Q: A proline sits on a helix with a tryptophan close by on either side. That patch belongs to the target, a DUF6879 family protein from Streptomyces, and it faces a helical minibinder of 72 residues.

Target sequence: MAGLVTGEQRDKLFHTFQQEAFHLELKDAYRTTVEDGPYAKWQRGEDDDYAWFTPWLDQTRALTATGKKIRRVRVVSEPFTDYIRWEHSLTPLNLEAGEDIRWLPRRLLHGPVTFPVNGNDWWLFDREVLAVTHFREDGRYEGSELIEDPKIVGDCVRLRDQLWGLALPYDQYQSD

Starting binder: RRSSGVRTRAEQAERARRLVGVVRDVVRERAAAGEPLTERQAFEAFSMYINAFLDPEIHQSVVDGIRALFVD

Here is the predicted structure of the unmutated complex.
């Protein structure tokens, strides 16, 4: 898997994109190291001051205040896993920071939907640069694969547009 | 005088203490789950957060605080 960059190197793209950073998330659970503490606290019903989340929220607020778009589609199974229930509960913080997150239950995927890049998660910057997320077999982050090949990027742009149109705003998709 | 985007030194110190607390919680949860976090993994996972502290003394206090979580 030559050419994987670190999360820190991938994150530099948030300093250079001009118009849109779009994120596709396809898993019902992630093993993100930063979340291990706060997720466990949530599972025990403990209070969260969101110190772990503030760096993302501050960056997002700064970017969206300049008119740039940060957009996300979370594709989820029903009923929600505990992880997705927790992440869904955080959505108002993302929205307040200006990140537009939409939710897409798998039951709404009708007809042929092709998931390029081996069905991995990815960020798409300015419809031109793809950062594909690679996970190890234990579910931990391995690295990101940066792709600018127009054919592969074009497939992801078409999928982005399809899924963004199908996905539901937070206020239209609530957990019971 | 400060712009709205600049935090005071006292505010930065408080954010630094909170970050060390975040890392401590992750270290504890990973150990309890049988997947102990190594020091290298902690610095990798939190590098963006650590590097946001530009004051050298506050940055060093974060580094020292994180390292202390792995010393016996």
């Amino acid at each position: 898997m030559a050419g994987l960059v670190t999360g820190e190197q991938r994150d530099k793209l948030f300093h250079t994109f001009q118009q849109e950073a779009f994120h596709l998330e396809l898993k019902d659970a992630y093993r993100t190291t930063v979340e291990d503490g706060p997720y466990a606290k949530w599972q025990r019903g403990e209070d969260d001051d969101y110190a772990w989340f503030t760096p993302w929220l501050d960056q997002t607020r700064a970017l969206t205040a300049t008119g740039k778009k940060i957009r996300r589609v979370r594709v989820v199974s029903e009923p929600f896993t505990d992880y997705i229930r927790w992440e869904h509960s955080l959505t108002p913080l993302n929205l307040e920071a200006g990140e537009d997150i939409r939710w897409l239950p798998r039951r709404l995927l009708h007809g042929p939907v092709t998931f390029p890049v081996n069905g991995n998660d990815w960020w798409l910057f300015d419809r031109e640069v793809l950062a594909v997320t690679h996970f190890r077999e234990d579910g931990r982050y391995e690295g990101s694969e940066l792709i600018e090949d127009p054919k592969i990027v074009g497939d992801c742009v078409r999928l982005r547009d399809q899924l963004w149109g199908l996905a539901l705003p937070y206020d239209q998709y609530q957990s019971d | 005088r400060r712009s709205s985007g600049v935090r005071t030194r006292a505010e930065q110190a408080e954010r630094a203490r909170r970050l060390v607390g975040v890392v401590r919680d992750v270290v504890r949860e990973r150990a309890a789950a049988g997947e102990p976090l190594t020091e290298r993994q902690a610095f990798e996972a939190f590098s963006m957060y650590i590097n946001a502290f530009l004051d050298p003394e506050i940055h060093q206090s974060v580094v020292d605080g994180i390292r202390a979580l792995f010393v016996d």

How does the binder sit at the outset?

A: The structures here are models, and every effect on binding is a computed estimate that no experiment has checked. The binder's first two helices lie across the target's Trp52, Pro55 and Val34, with salt bridges nearby to the target's Asp36 and Asp58. Each step mutates the incumbent, the best binder so far.

Q: What happens with arginine 30 to lysine, in the first helix?

A: Predicted affinity is higher. Arg30 forms a salt bridge with the target's Asp36 and a hydrogen bond to its Thr33, but also packs against its positively charged Arg140. Lys30 keeps the salt bridge and gives up the hydrogen bond and packing. The slimmer side chain may fit more comfortably, although it is still near Arg140, so the contacts offer no clear explanation. Lys30 joins the incumbent.

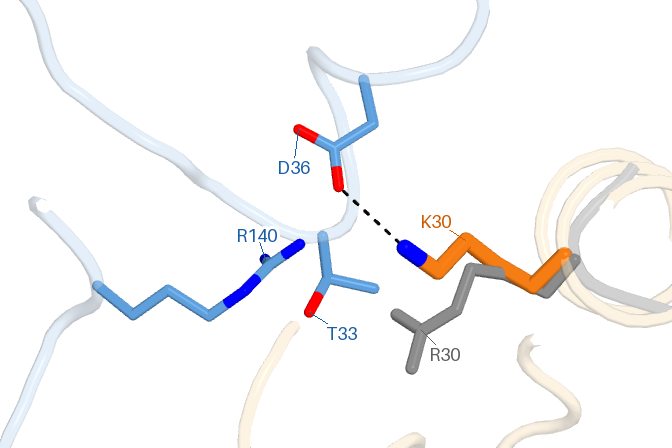
Arginine 30 to lysine near the target's Thr33, Asp36 and Arg140, with the old side chain in gray, the new one in orange and target residues in blue. Only one of the repeated predictions is pictured each time, with dashes for its possible hydrogen bonds; the discussion ignores those that don't recur across predictions.

Q: And valine 22 to methionine, together with alanine 52 to asparagine?

A: That pair brings a large predicted loss and is dropped. Val22, in the first helix, rests on the target's Trp52 and Pro55, whereas Met22 keeps only Trp52. The binder's Leu19 also comes off Pro55. In the second helix, Asn52 hydrogen bonds to the target's Gln59, which Ala52 only grazes. Poorer packing around the proline may outweigh that bond, but either mutation could be responsible.

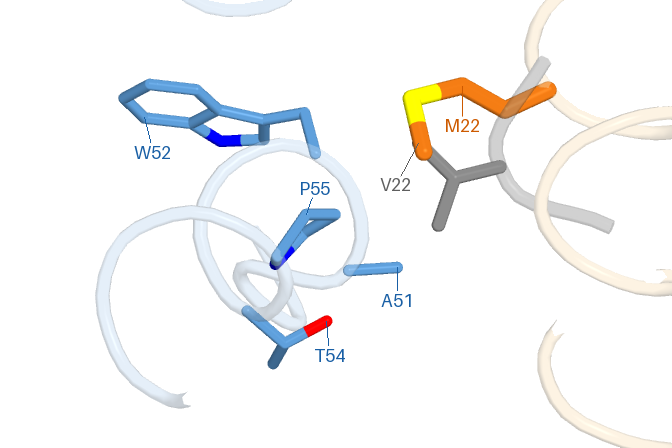
Valine 22 to methionine beside the target's Ala51, Trp52, Thr54 and Pro55.

Q: What about threonine 29 in the first helix, that is, glutamate 29 to threonine?

A: Computed binding goes down, so glutamate stays. Glu29 reaches the target's Lys41 to form a salt bridge. Threonine is short and neutral and merely brushes the target's Gly37, so the lost charge pair is the likely cause.

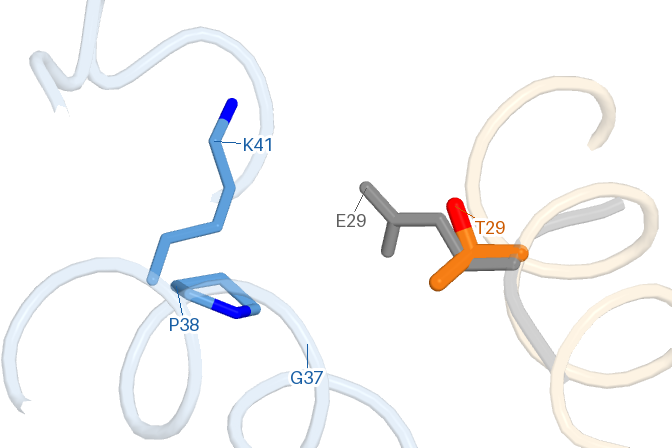
Glutamate 29 to threonine near the target's Gly37, Pro38 and Lys41.

Q: How does arginine 15 to phenylalanine fare?

A: Predicted affinity is about the same. In this model Arg15, in the first helix, makes only glancing contact with the target's Asp58 and Gln59, and Phe15 just skims Asp58. The ring apparently finds no useful surface to cover. The incumbent keeps arginine.

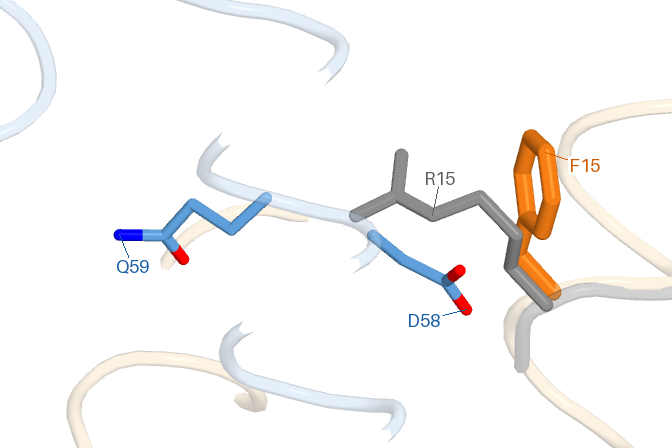
Arginine 15 to phenylalanine beside the target's Asp58 and Gln59.

Q: Next come valine 6 to isoleucine and isoleucine 66 to valine. What do they do?

A: The result is expected to be a stronger binder. Val6, in the opening loop, has no lasting contact, while the slightly larger Ile6 packs against the target's Ala62. Position 66, in the third helix, stays off the target with either residue. The pose shifts, and the binder's Arg7 gains a salt bridge to the target's Asp58, though it also nears the like-charged Arg61. The binder's Val22 and Leu37 lose packing on the target's Pro55 and Thr33, respectively. A better seated loop is a plausible explanation, but neither mutation is tested alone. Both carry forward.

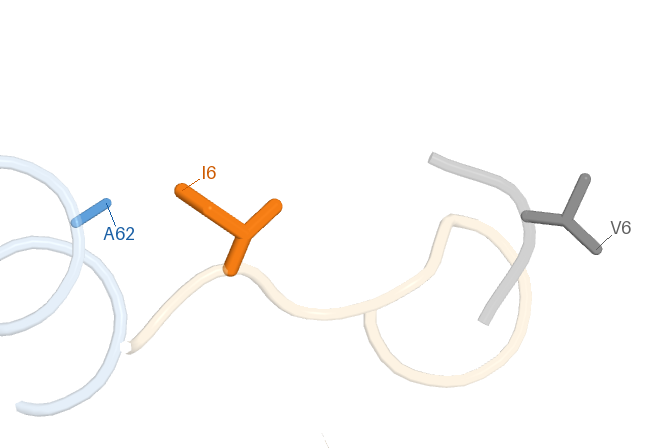
Valine 6 to isoleucine next to the target's Ala62.

Q: What follows from phenylalanine 53 to tryptophan?

A: Computed binding hardly moves. From the loop after the second helix, either ring lies against the target's Pro55. The binder's Leu54 picks up the target's Gln59 and Leu63, while its Arg7 loses packing on the target's Asp58. These changes may cancel, and Phe53 remains.

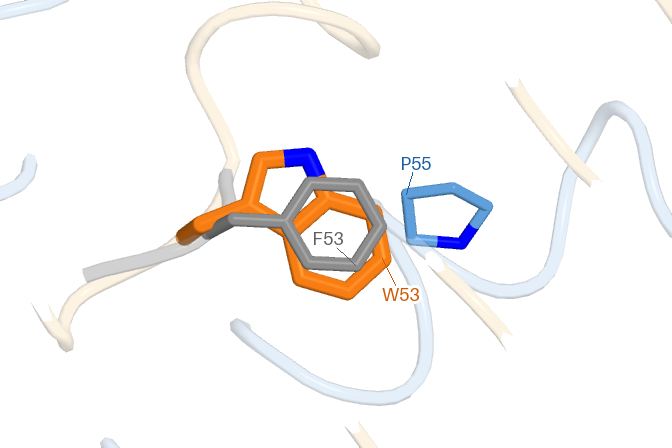
Phenylalanine 53 to tryptophan against the target's Pro55.

Q: And leucine 19 to tyrosine with tyrosine 49 to asparagine?

A: This is a far poorer predicted binder, and it has no reliable modeled pose. In the incumbent, Leu19 in the first helix touches the target's Pro55, and Tyr49 in the second nestles among the target's Val34, Trp52, Phe53, Pro55 and Trp56. A small polar asparagine seems unlikely to fill that largely aromatic pocket, but Tyr19 may also do harm. Neither is kept.

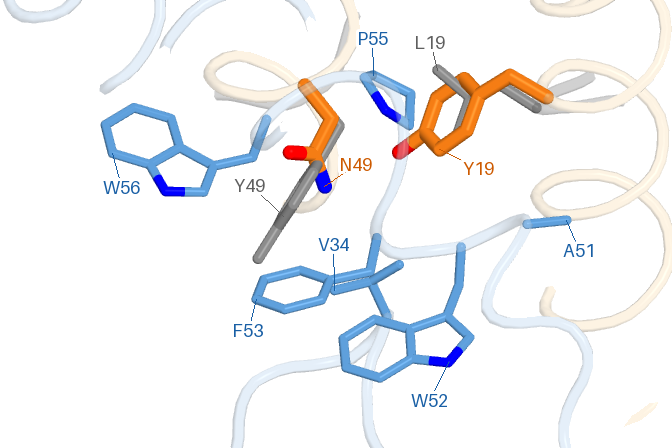
Tyrosine 49 to asparagine and leucine 19 to tyrosine, with the target's Val34, Ala51, Trp52, Phe53, Pro55 and Trp56.

Q: What does methionine 48 to glycine do in the second helix?

A: Predicted affinity is much lower. Met48 lays its nonpolar side chain against the target's Phe14 and Trp56, and its backbone hydrogen bonds to the target's Asp11. Glycine retains only that bond. The pose shifts, and the binder's Arg18 trades a salt bridge with the target's Asp49 for one with Asp58. The missing hydrophobic packing probably drives the loss, and glycine may loosen the helix too. Met48 stays.

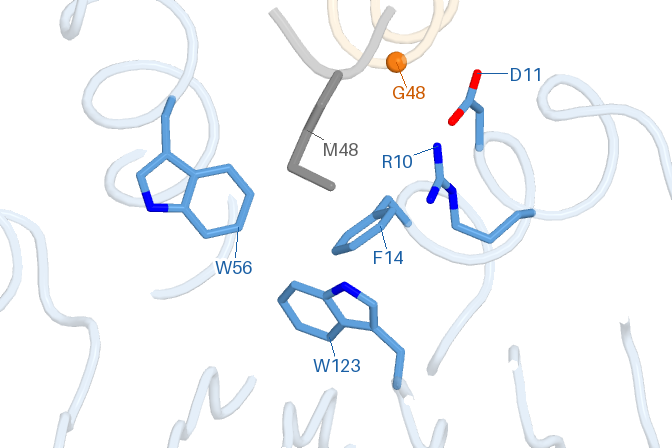
Methionine 48 to glycine among the target's Arg10, Asp11, Phe14, Trp56 and Trp123.

Q: Earlier in that helix, how about glutamine 41 to arginine?

A: There is no clear predicted gain or loss. Gln41 lightly touches the target's Arg140, and Arg41 places a positive charge near the target's Arg136. Any repulsion seems mild, perhaps because the side chain can move in solvent. Glutamine is retained.

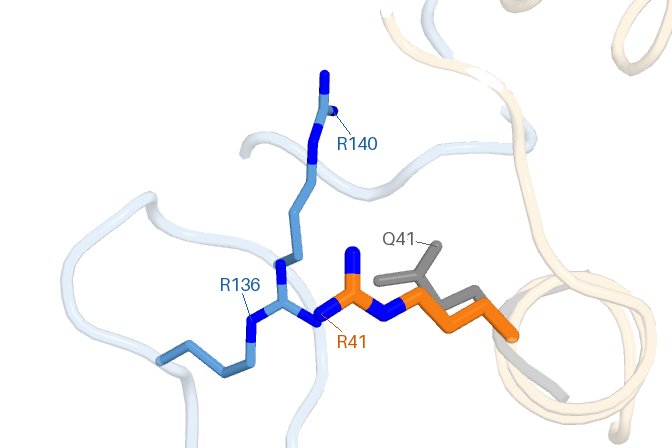
Glutamine 41 to arginine near the target's Arg136 and Arg140.

Q: And asparagine 51 to serine, toward the end of the same helix?

A: Computed binding goes down sharply. Both residues pack against the target's Asp11 and make a backbone hydrogen bond to its His15, but only asparagine also hydrogen bonds to Asp11. Serine is probably too short to reach, which suggests that this polar contact needs precise geometry. Asn51 stays.

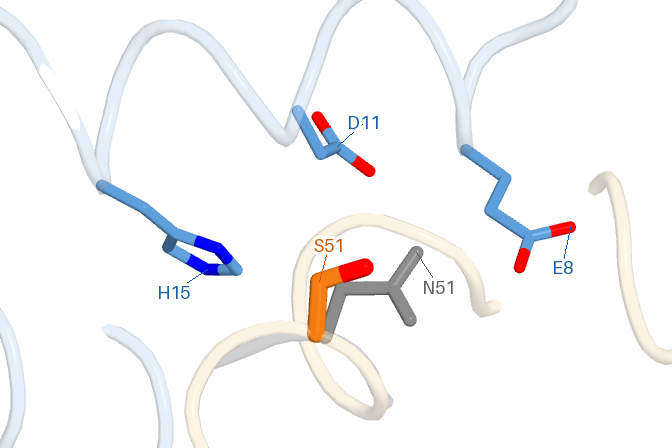
Asparagine 51 to serine beside the target's Glu8, Asp11 and His15.

Q: What comes of leucine 54 to arginine?

A: It gives a predicted gain, and Arg54 enters the incumbent. In this loop position, both side chains lie against the target's His15, so the contacts do not account for the difference. Arginine might suit a partly exposed spot by packing with its long stem while its charge stays in water.

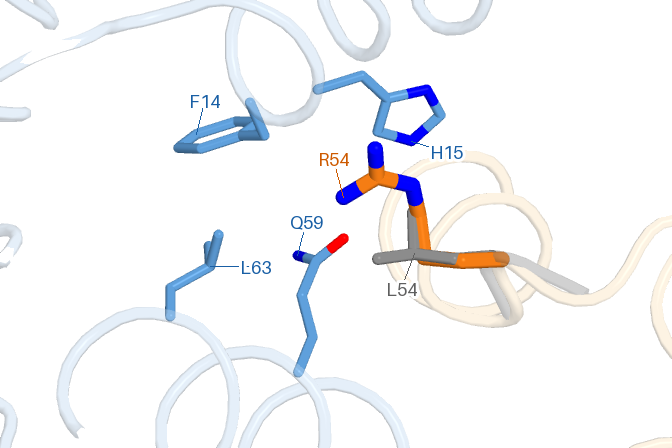
Leucine 54 to arginine near the target's Phe14, His15, Gln59 and Leu63.

Q: What if lysine 30 to arginine restores the starting residue?

A: Predicted affinity is essentially unchanged. By now Lys30 only grazes the target's Thr33 and Asp36. Arg30 sits near the target's like-charged Arg140, and the binder's Arg15 loses packing on the target's Thr54. Lysine stays, but its earlier advantage seems to depend on the rest of the design.

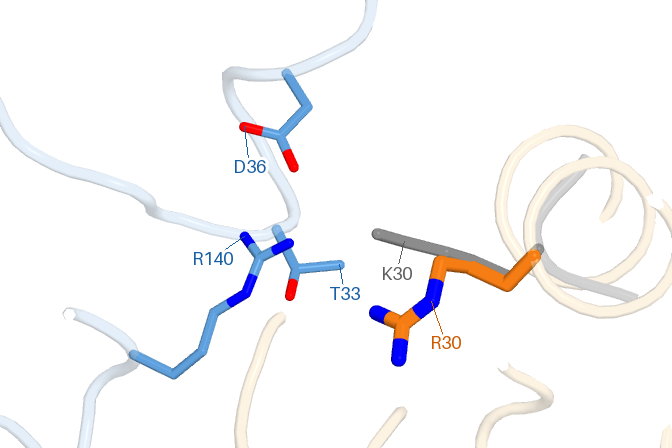
Lysine 30 to arginine near the target's Thr33, Asp36 and Arg140.

Q: And aspartate 72 to asparagine, at the end of the chain?

A: Computed binding holds level. Neither residue makes a lasting contact with the target, so removing the charge presumably matters little. Asp72 remains.

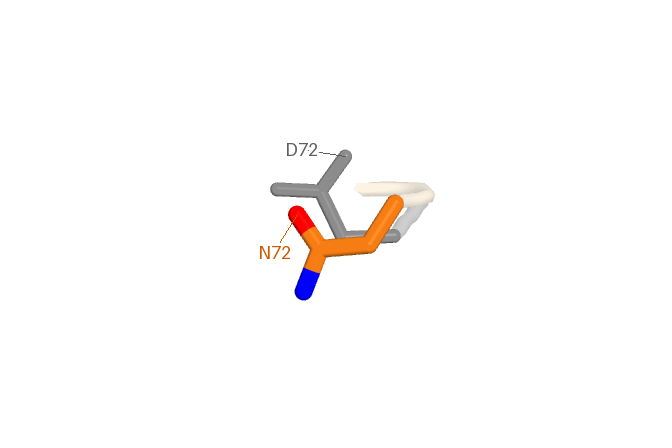
Aspartate 72 to asparagine, with no target residue close enough to be drawn.

Q: How about glutamine 41 to tryptophan, combined with arginine 54 to leucine?

A: That design is expected to be a much weaker binder. Trp41 packs on the target's Thr33, in place of glutamine's faint touch on Arg140, and the binder's Phe46 also meets Thr33. Leu54 still rests on the target's His15. However, the binder's Tyr49 loses the target's Pro55, and its Arg15 loses the target's Thr54. Undoing Arg54 probably contributes, given its earlier predicted gain, and the bulky ring may disturb the fit, though its share is unknown. Both are discarded.

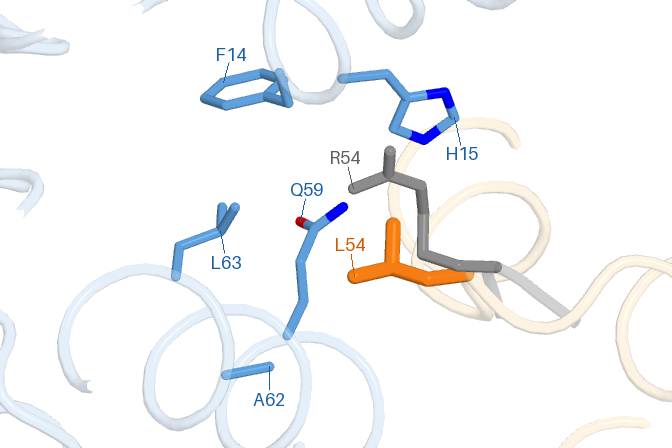
Arginine 54 to leucine near the target's Phe14, His15, Gln59, Ala62 and Leu63.

Q: What does leucine 19 to phenylalanine do?

A: It is neither a better nor a poorer predicted binder. Phe19 keeps leucine's contact with the target's Pro55 and adds Trp52, but the binder's Tyr49 loses that same tryptophan, so the ring may simply redistribute packing. Leu19 stays. Tolerance of a ring here hints that losing Tyr49 is the main trouble in the earlier pair, although tyrosine's hydroxyl could behave differently at position 19.

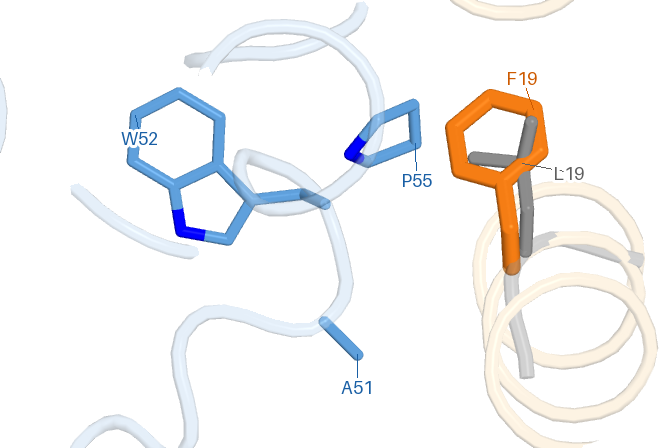
Leucine 19 to phenylalanine beside the target's Ala51, Trp52 and Pro55.

Q: And alanine 45 to glutamine, in the second helix?

A: Predicted affinity is much the same. Gln45 keeps alanine's packing on the target's Thr33 and adds hydrogen bonds to that residue and to the backbone of the target's Tyr141. Meanwhile the binder's Tyr49 loses contact with the target's Trp52, Phe53 and Pro55, which may offset the new bonds. Ala45 is kept.

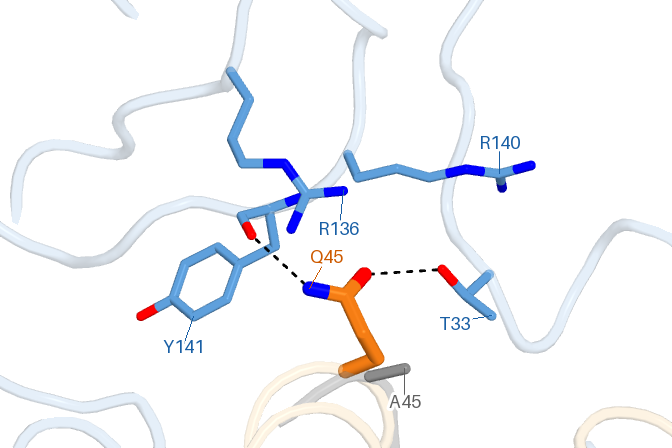
Alanine 45 to glutamine near the target's Thr33, Arg136, Arg140 and Tyr141.

Q: Which design is best overall?

A: The incumbent carrying Ile6, Lys30, Arg54 and Val66 is a far better predicted binder than the start, and its interface is modeled with confidence.

Final binder: RRSSGIRTRAEQAERARRLVGVVRDVVREKAAAGEPLTERQAFEAFSMYINAFRDPEIHQSVVDGVRALFVD

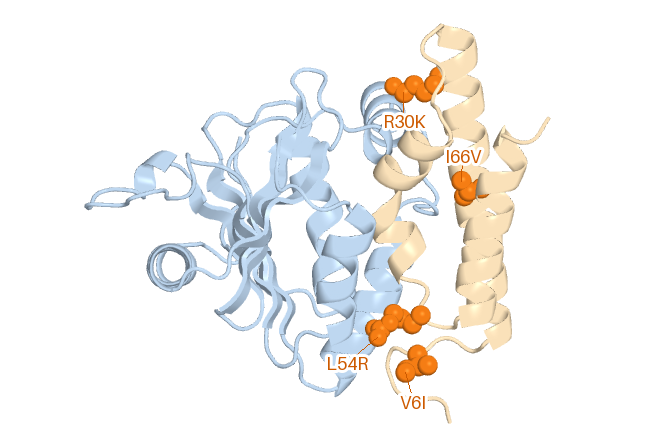
The whole final complex, with the target in pale blue, the binder in pale orange and the side chains that differ from the start as orange spheres.

Q: So what does this target want from a binder?

A: The predictions favor an interface centered on the binder's second helix. It needs a sizable nonpolar side chain such as Met48 against the target's Phe14 and Trp56, and Asn51 to hydrogen bond with the target's Asp11. An aromatic Tyr49 among the target's Val34, Trp52, Pro55 and Trp56 also appears central. Around these, the binder's Leu19, Val22, Ala52 and Phe53 provide nonpolar cover for the target's Trp52 and Pro55.

At the edges, the models favor arginine over leucine at binder position 54, glutamate over threonine at 29, and the pairing of Ile6 with Val66, which comes with a salt bridge from the binder's Arg7 to the target's Asp58. They argue against shrinking positions 48 or 51, and against the combinations Met22 with Asn52, Tyr19 with Asn49, and Trp41 with Leu54. Extra bulk or new hydrogen bonds bring no predicted gain in the steps where Tyr49 loses some of its packing.